# Side-chain replacements in a nanobody against a cro/C1-type helix-turn-helix protein

An aspartate in one of the target's helices stood out at the modelled binding site, an acidic side chain flanked by alanines and lying near a leucine and an asparagine from another helix. The target was an HTH cro/C1-type domain-containing protein from Desulfovibrionaceae, and the binder was a nanobody (VHH). All structures and outcomes below were computed, and none was measured.

Target sequence: MQYCEPVHTITPTRQDRCRAWLIERRIVFKDLAADAGMSKTTLSNIIAGRRATPDHIRNLIALGVPAELLPEPREPGKPGPKRRSRIRQS

Starting nanobody: EVQLVESGGGLVQPGGSLRLSCAASGSISNIAFEAWYRQAPGKGRELVAGILSNGNTNYADSVKGRFTISRDNAKNTLYLQMNSLRPEDTAVYYCAFRVLLPVLGGNIRYWGQGTLVTVSS

A model of the two together, with the target as the first chain:
Amino acid sequence: MQYCEPVHTITPTRQDRCRAWLIERRIVFKDLAADAGMSKTTLSNIIAGRRATPDHIRNLIALGVPAELLPEPREPGKPGPKRRSRIRQS
Amino acid sequence: EVQLVESGGGLVQPGGSLRLSCAASGSISNIAFEAWYRQAPGKGRELVAGILSNGNTNYADSVKGRFTISRDNAKNTLYLQMNSLRPEDTAVYYCAFRVLLPVLGGNIRYWGQGTLVTVSS
Repeated sequence: MQYCEPVHTITPTRQDRCRAWLIERRIVFKDLAADAGMSKTTLSNIIAGRRATPDHIRNLIALGVPAELLPEPREPGKPGPKRRSRIRQS
Repeated sequence: EVQLVESGGGLVQPGGSLRLSCAASGSISNIAFEAWYRQAPGKGRELVAGILSNGNTNYADSVKGRFTISRDNAKNTLYLQMNSLRPEDTAVYYCAFRVLLPVLGGNIRYWGQGTLVTVSS
């Protein structure tokens, strides 16, 4: 009897790459958030892609965070890019 | 190499004003953030005010409306105008510059030696 487990991807997400980038450079998360004019919670939400406030993204880029490690800017309240995760057939 | 020298600290009465200066020497390029931090005895260092390279300013909530950060590019000097000073503003104030190193792809932060501000009767 076979049992199929989902194959785990080893490709890091954008969020994972951003967090690794910060760790490599020994950037203190609290200090980056303060310098960018935001709370640690807001910074965490931006890195995760749950928020993408244009002013916050611009400030992070001005502080040297690579733009490709940040979500695309979007106005608050708009949905982020859709994930492709639909599986329907049997 | 960059050296930052703060001046303008001193003893001042509550309600008084001081202007701190931070003179930068050496070649400075790729400045991402110029800021004032402070450290009260027995406490950690905290951001007071800063200017990002995009022109945006950030202030700690405790100083909004009382402190103003500014820059004189001709003199290569960063200023902090402190008005309506309170005893809780007593601290050593540090100037700091965060710069990008294009080859290394990161930030480096340079610190001055600090200037003491004492707000007391």

Numbering runs sequentially along each chain and follows no antibody scheme. In the starting model, target D35 formed salt bridges with binder R98 and R109 and hydrogen bonds with binder Y37 and, through its backbone, N58. Binder A32, F33 and L52 lay against target L63, while binder N54 and N56 hydrogen-bonded to target N59. Every replacement was made in the binder, and each design was compared with its parent, the best design up to that point.

## S53G+L100D

S53G+L100D probably left the binder holding the target far less tightly, and no reliable complex was predicted. In the parent, S53 in CDR2 grazed target A62, and L100 in CDR3 rested on target G64. Glycine may have loosened its loop, or aspartate may have put charge where a nonpolar contact was needed.

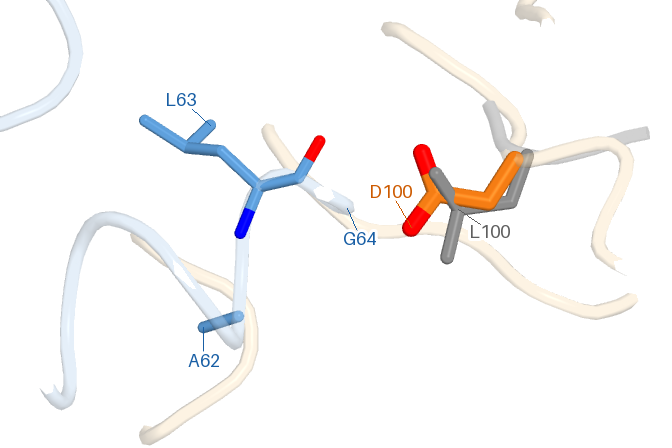
L100D overlaid on the parent's pose near target A62, L63 and G64, with the old side chain gray, the new one orange and target residues blue. Dashes in these pictures mark polar contacts in a single prediction; the text goes by what most predictions agree on, which may be fewer bonds.

## F33P

The F33P form was predicted to perform far worse than the parent and could not be placed with confidence. The F33 ring in CDR1 had spanned target D35 and L63. Proline lacks that reach and constrains the backbone, and either effect could have mattered.

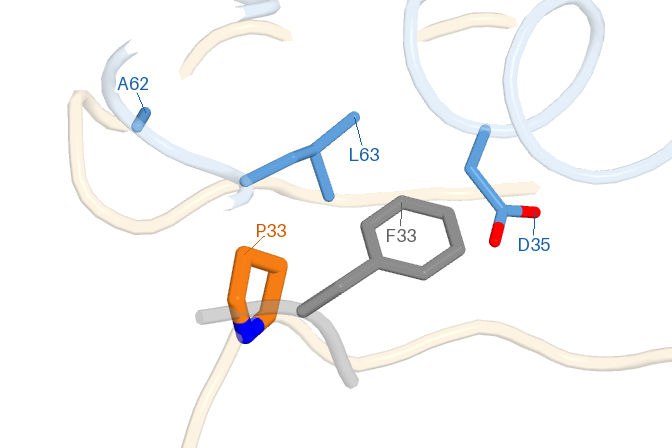
F33P overlaid on the parent's pose, with target D35, A62 and L63.

## N58D+R98T

N58D+R98T severely hurt predicted binding, leaving no dependable model of the complex. N58 in CDR2 had hydrogen-bonded to the backbone of target D35 and touched G37, while R98 in CDR3 had paired with the D35 carboxylate. The replacements added negative charge and removed positive charge near an acidic residue, but their effects could not be separated.

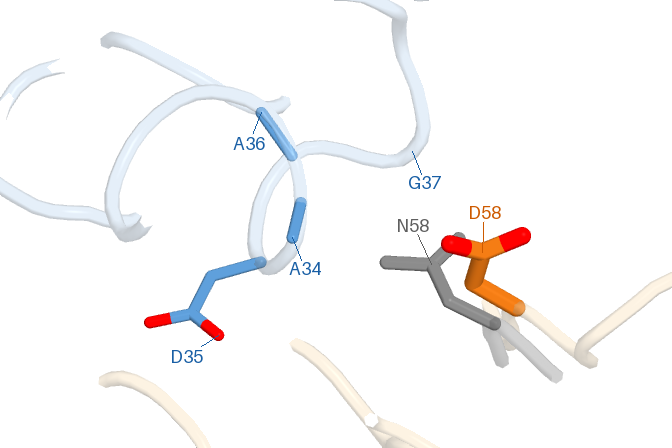
N58D with target A34, D35, A36 and G37.

## N58R

For N58R, the computed binding outlook was strongly negative, and the binder's position was uncertain. A positive charge might have seemed suitable near target D35, but N58 had bonded to that residue's backbone. The compact amide probably fitted beside target G37 in a way that the long arginine could not.

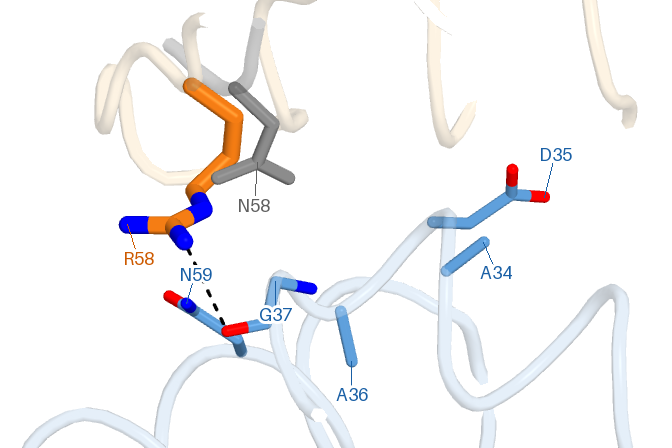
N58R with target A34 through G37 and N59.

## L52S+G105T

Swapping in L52S+G105T gave a much weaker predicted binder with no trustworthy binding geometry. L52 in CDR2 had nestled against target N59 and L63, whereas G105 in CDR3 had made no stable contact. The loss of nonpolar bulk was a plausible cause, although threonine could also have distorted CDR3.

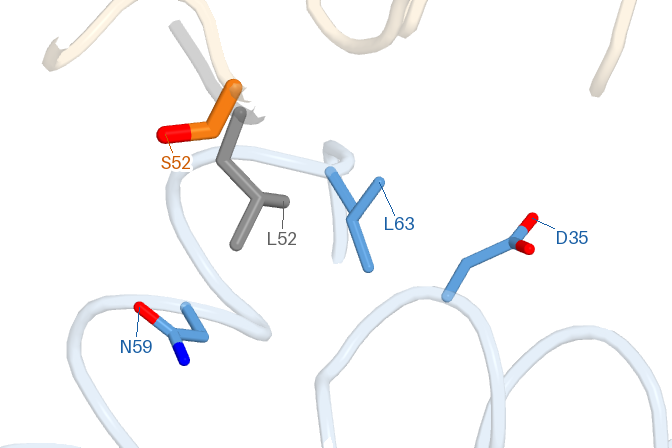
L52S overlaid on the parent's pose, with target D35, N59 and L63.

## N54E+L100P

N54E+L100P greatly impaired modelled binding, and no convincing complex emerged. N54 in CDR2 had hydrogen-bonded to target N59 and leaned on A62, and L100 had covered target G64. Glutamate is longer than asparagine and cannot donate a side-chain hydrogen bond when charged, while proline stiffens a loop. Either could have been responsible.

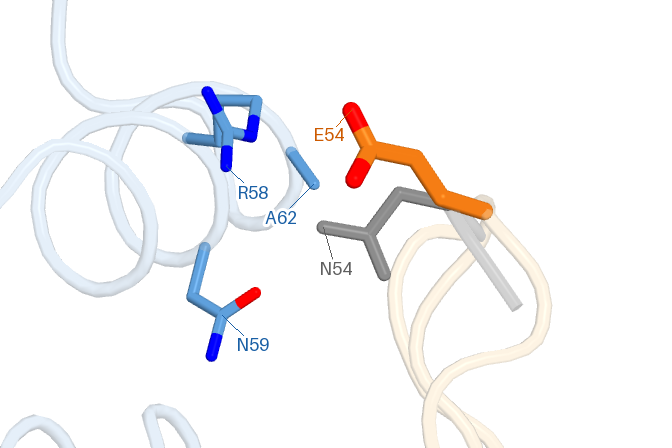
N54E overlaid on the parent's pose, with target R58, N59 and A62.

## L52Y+R98V

L52Y+R98V was expected to leave the binder attached much less tightly, and its placement was unreliable. Tyrosine may have been too large for the space that L52 filled beside target N59 and L63. Valine could not reproduce the R98 salt bridge to target D35, but this design did not isolate that change.

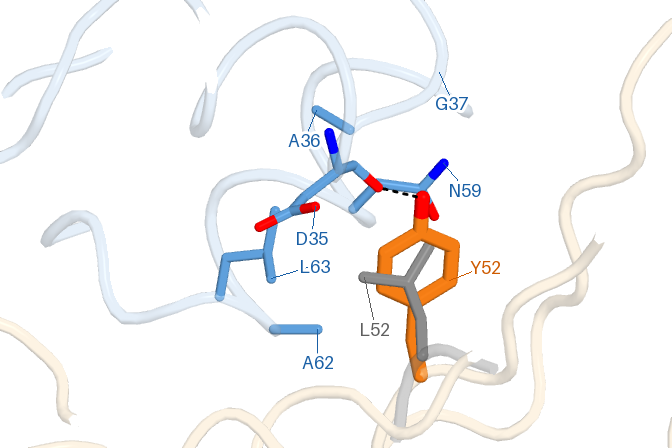
L52Y with target D35, A36, G37, N59, A62 and L63.

## S53F

Against the target, the S53F form performed far worse than the parent in the prediction. Serine had only brushed target A62, whereas phenylalanine packed against it. The fuller contact did not explain the loss, and it showed that added packing need not mean a better design.

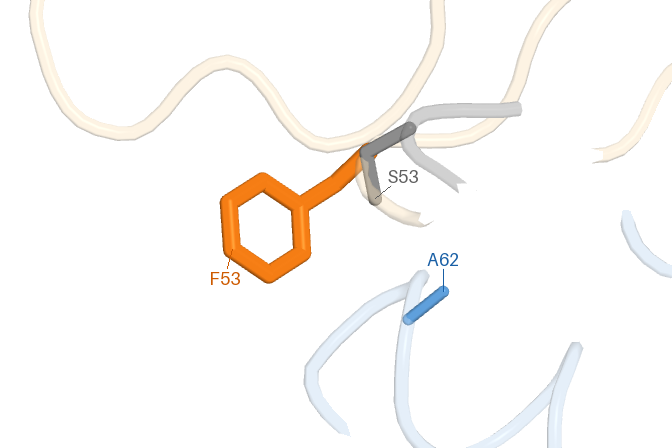
S53F beside target A62.

## F33N+L100P

When binding was computed for F33N+L100P, the pair plainly hurt it. N33 kept contact with target L63 but no longer reached D35, and P100 only skimmed target L63 and G64. Binder N58 also lost its hydrogen bond to the D35 backbone. The smaller side chains appeared to loosen the interface, though neither could be singled out.

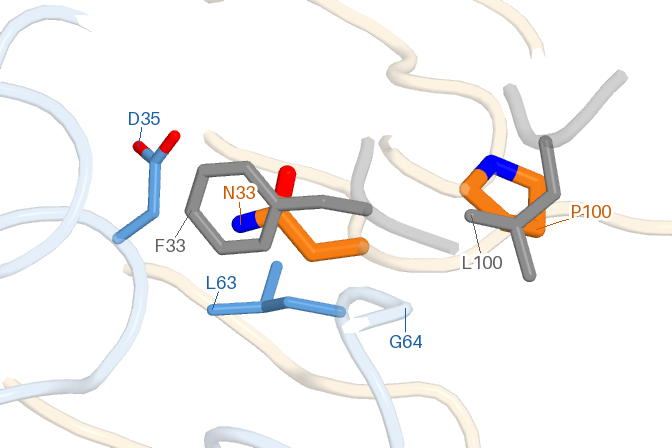
F33N+L100P with target D35, L63 and G64.

## S29T

The predicted binding outlook for S29T was about neutral. Neither serine nor threonine at this CDR1 position made lasting contact with the target, so the extra methyl group presumably had little to affect. The replacement was not retained.

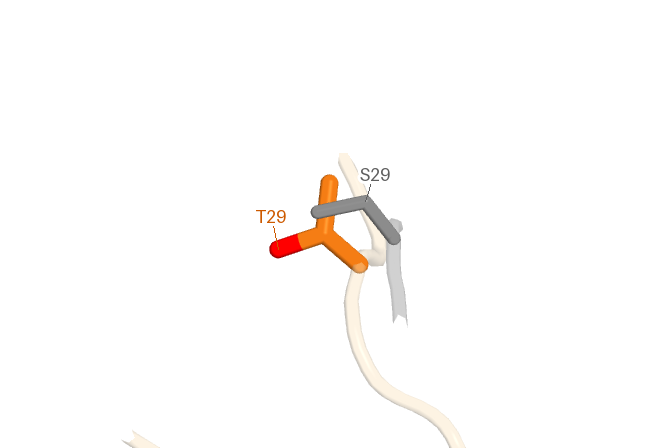
S29T, with no target residue close enough to be drawn.

## N56D

Introducing N56D produced a far weaker binder in the model. This CDR2 residue exchanged its hydrogen bond to target N59 for a salt bridge with target R58. Binder L52 gained contact with target A62, and binder N107 with target I27. These additions evidently did not compensate, suggesting that the neutral bond to N59 helped to seat CDR2.

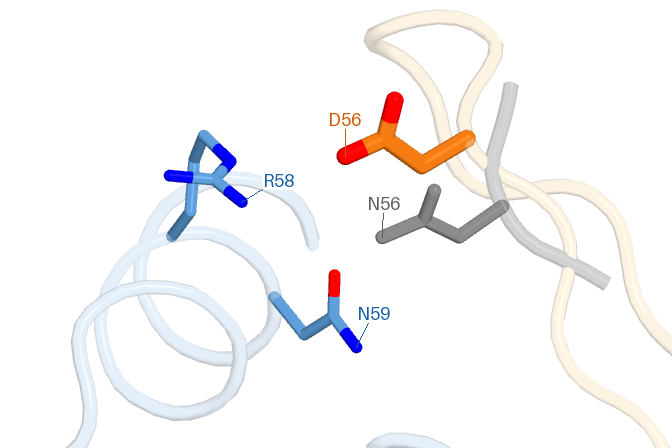
N56D with target R58 and N59.

## N58Y+G105R

N58Y+G105R sharply impaired predicted binding and yielded no credible arrangement of the complex. Tyrosine, like arginine before it, may have been too bulky to replace N58 against target G37 and the D35 backbone. G105 had no persistent target contact, but an effect of arginine on CDR3 could not be excluded.

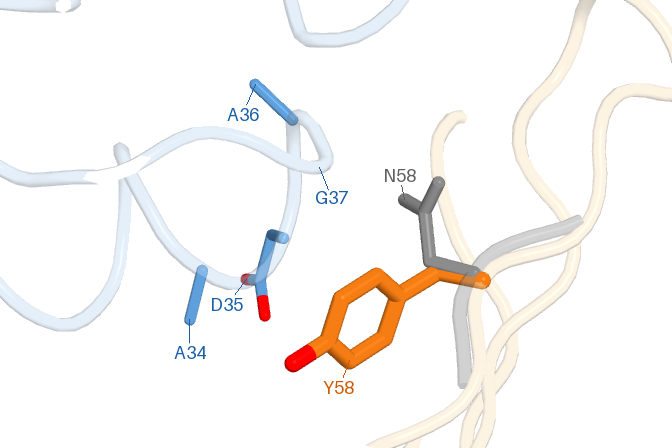
N58Y overlaid on the parent's pose, with target A34, D35, A36 and G37.

## N56Y+G106T

N56Y+G106T probably left the binder holding the target less tightly, according to the model. Y56 lay against target N59 without the former hydrogen bond, and T106 in CDR3 made a marginal new contact with target R25. The result agreed with N56D in suggesting that the bond to N59 mattered, although threonine may have contributed.

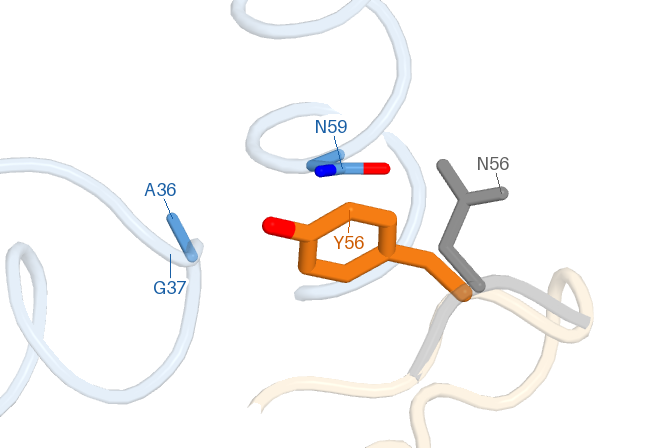
N56Y with target A36, G37 and N59.

## R98L

The R98L form was predicted to perform better than the parent and became the new parent. The salt bridge to target D35 disappeared, L98 only grazed target L63, and binder A32 lost its contact with L63. These contacts did not explain the gain. Arginine may have been dispensable because binder R109 also paired with D35. The earlier threonine and valine at position 98 had each come with another replacement, so their own effects remained unknown.

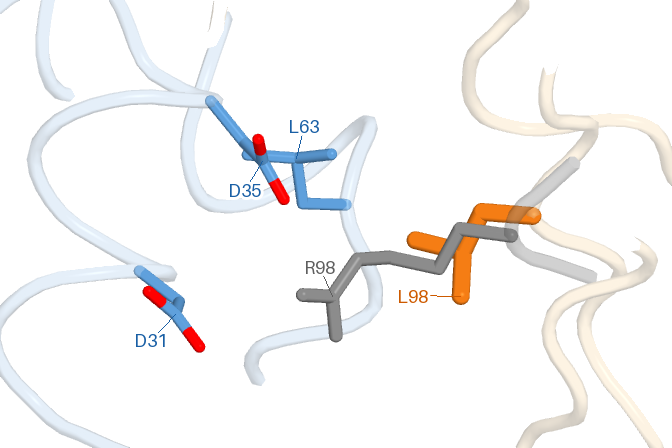
R98L with target D31, D35 and L63.

## F33E

F33E, evaluated on the R98L parent, greatly hurt computed binding. Glutamate still touched target D35 but lost the contact with L63 and brought like charges together. Repulsion probably added to the cost of removing the nonpolar ring.

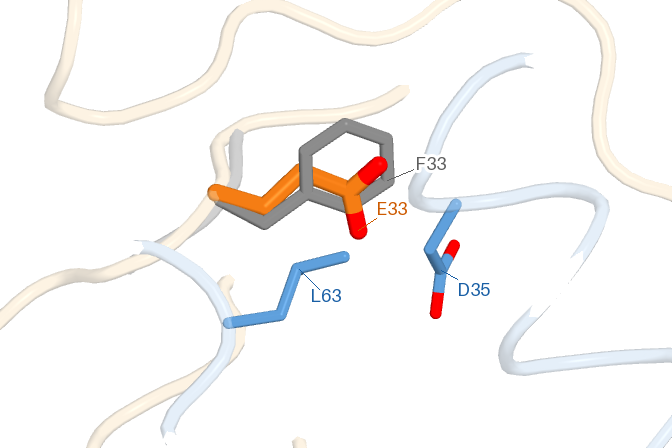
F33E with target D35 and L63.

## V103E+N107Q

For V103E+N107Q, the predicted binding outlook was positive, and both CDR3 replacements were carried forward with R98L. Position 103 made no stable target contact before or after. N107 had none in the R98L parent, having lost its starting hydrogen bond to the backbone of target L63. Q107 restored that bond and also lay against target I27. The longer reach of glutamine was a plausible explanation, but neither replacement was tested alone.

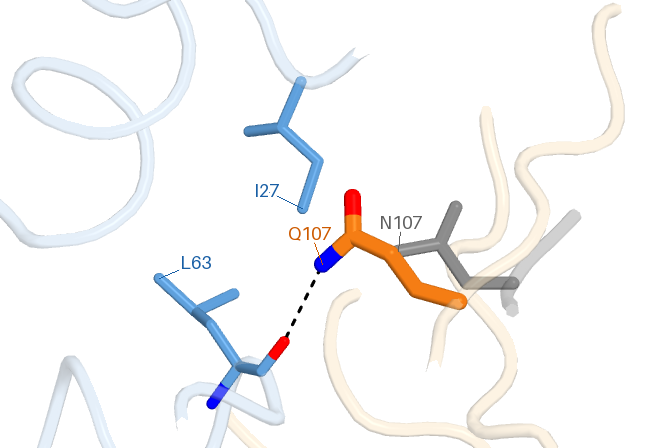
N107Q with target I27 and L63.

## N54A

Swapping N54A into the R98L+V103E+N107Q parent gave a weaker predicted binder. Alanine kept neither the hydrogen bond to target N59 nor the packing against A62. As the only change, it suggested that the asparagine amide made a useful contribution here.

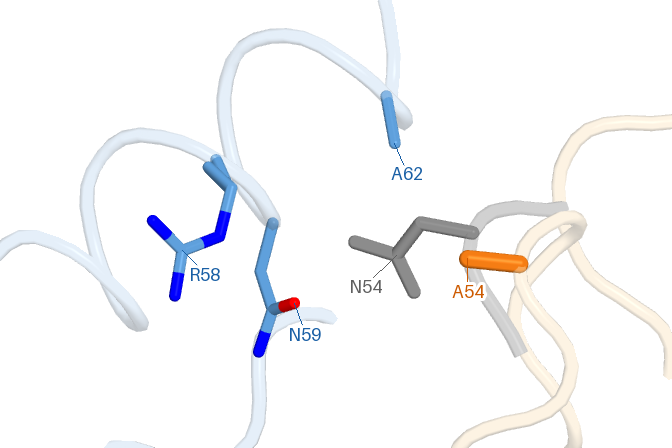
N54A with target R58, N59 and A62.

## F33W+G106D

F33W+G106D impaired modelled binding by a wide margin. Tryptophan preserved the contacts with target D35 and L63, and binder L98 settled against L63. D106 lost the faint contacts that glycine had made with target W21 and R25. Such small differences did not account for the outcome, which could have reflected a crowded ring or a less flexible CDR3.

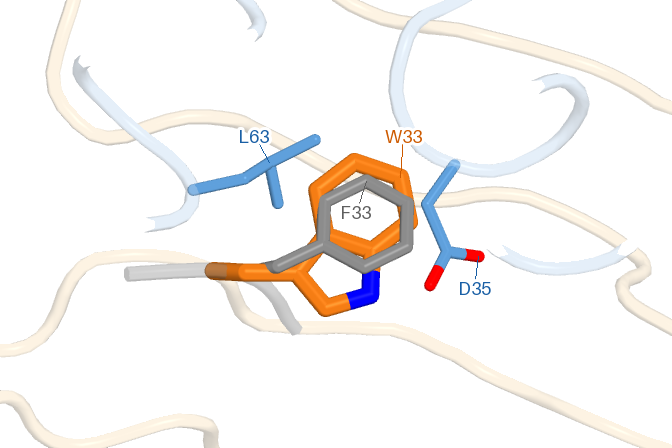
F33W with target D35 and L63.

## L100N

L100N was expected to leave the binder holding the target less tightly. Leucine had rested on target G64, whereas asparagine made no sustained contact. Together with the aspartate and proline designs, this suggested that the exposed backbone at G64 was best covered by a sizeable nonpolar side chain.

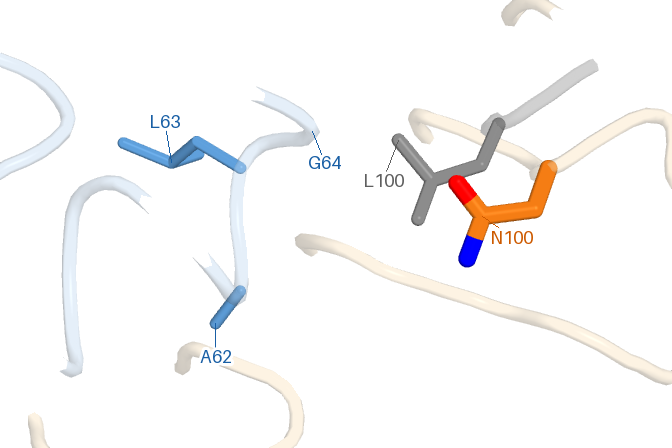
L100N with target A62, L63 and G64.

## The resulting design and the preferences of the site

The best design was R98L+V103E+N107Q. It was predicted to bind far better than the starting nanobody, and its interface was modelled with confidence.

Final nanobody: EVQLVESGGGLVQPGGSLRLSCAASGSISNIAFEAWYRQAPGKGRELVAGILSNGNTNYADSVKGRFTISRDNAKNTLYLQMNSLRPEDTAVYYCAFLVLLPELGGQIRYWGQGTLVTVSS

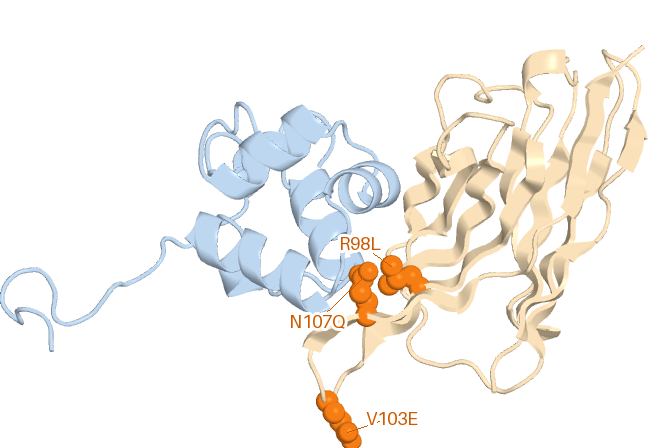
The whole final complex, with the target pale blue, the binder pale orange and the side chains that differ from the start as orange spheres.

Around target D35, the predictions favored phenylalanine at binder position 33, spanning D35 and L63, and a compact neutral amide at position 58, bonded to the D35 backbone. They preferred leucine to arginine at position 98. The final model also kept the salt bridge from binder R109 and the hydrogen bond from framework Y37 to D35, along with framework L47 against target A34, although these residues were never varied.

Around target N59, L63 and G64, the predictions favored asparagines at binder positions 54 and 56 for hydrogen bonding to N59, and leucine at position 100 to cover G64. Leucine at 52 and glutamine at 107, which reached target I27 and the L63 backbone, were also preferred, though only in paired replacements. The backbone of binder L104 additionally hydrogen-bonded to target R25.

The predictions argued against acidic side chains near target D35, bulky ones at binder positions 53 and 58, proline at 33, and any exchange that gave up a hydrogen bond to target N59. They favored preserving the close fit of neutral side chains over gaining a new salt bridge or extra packing.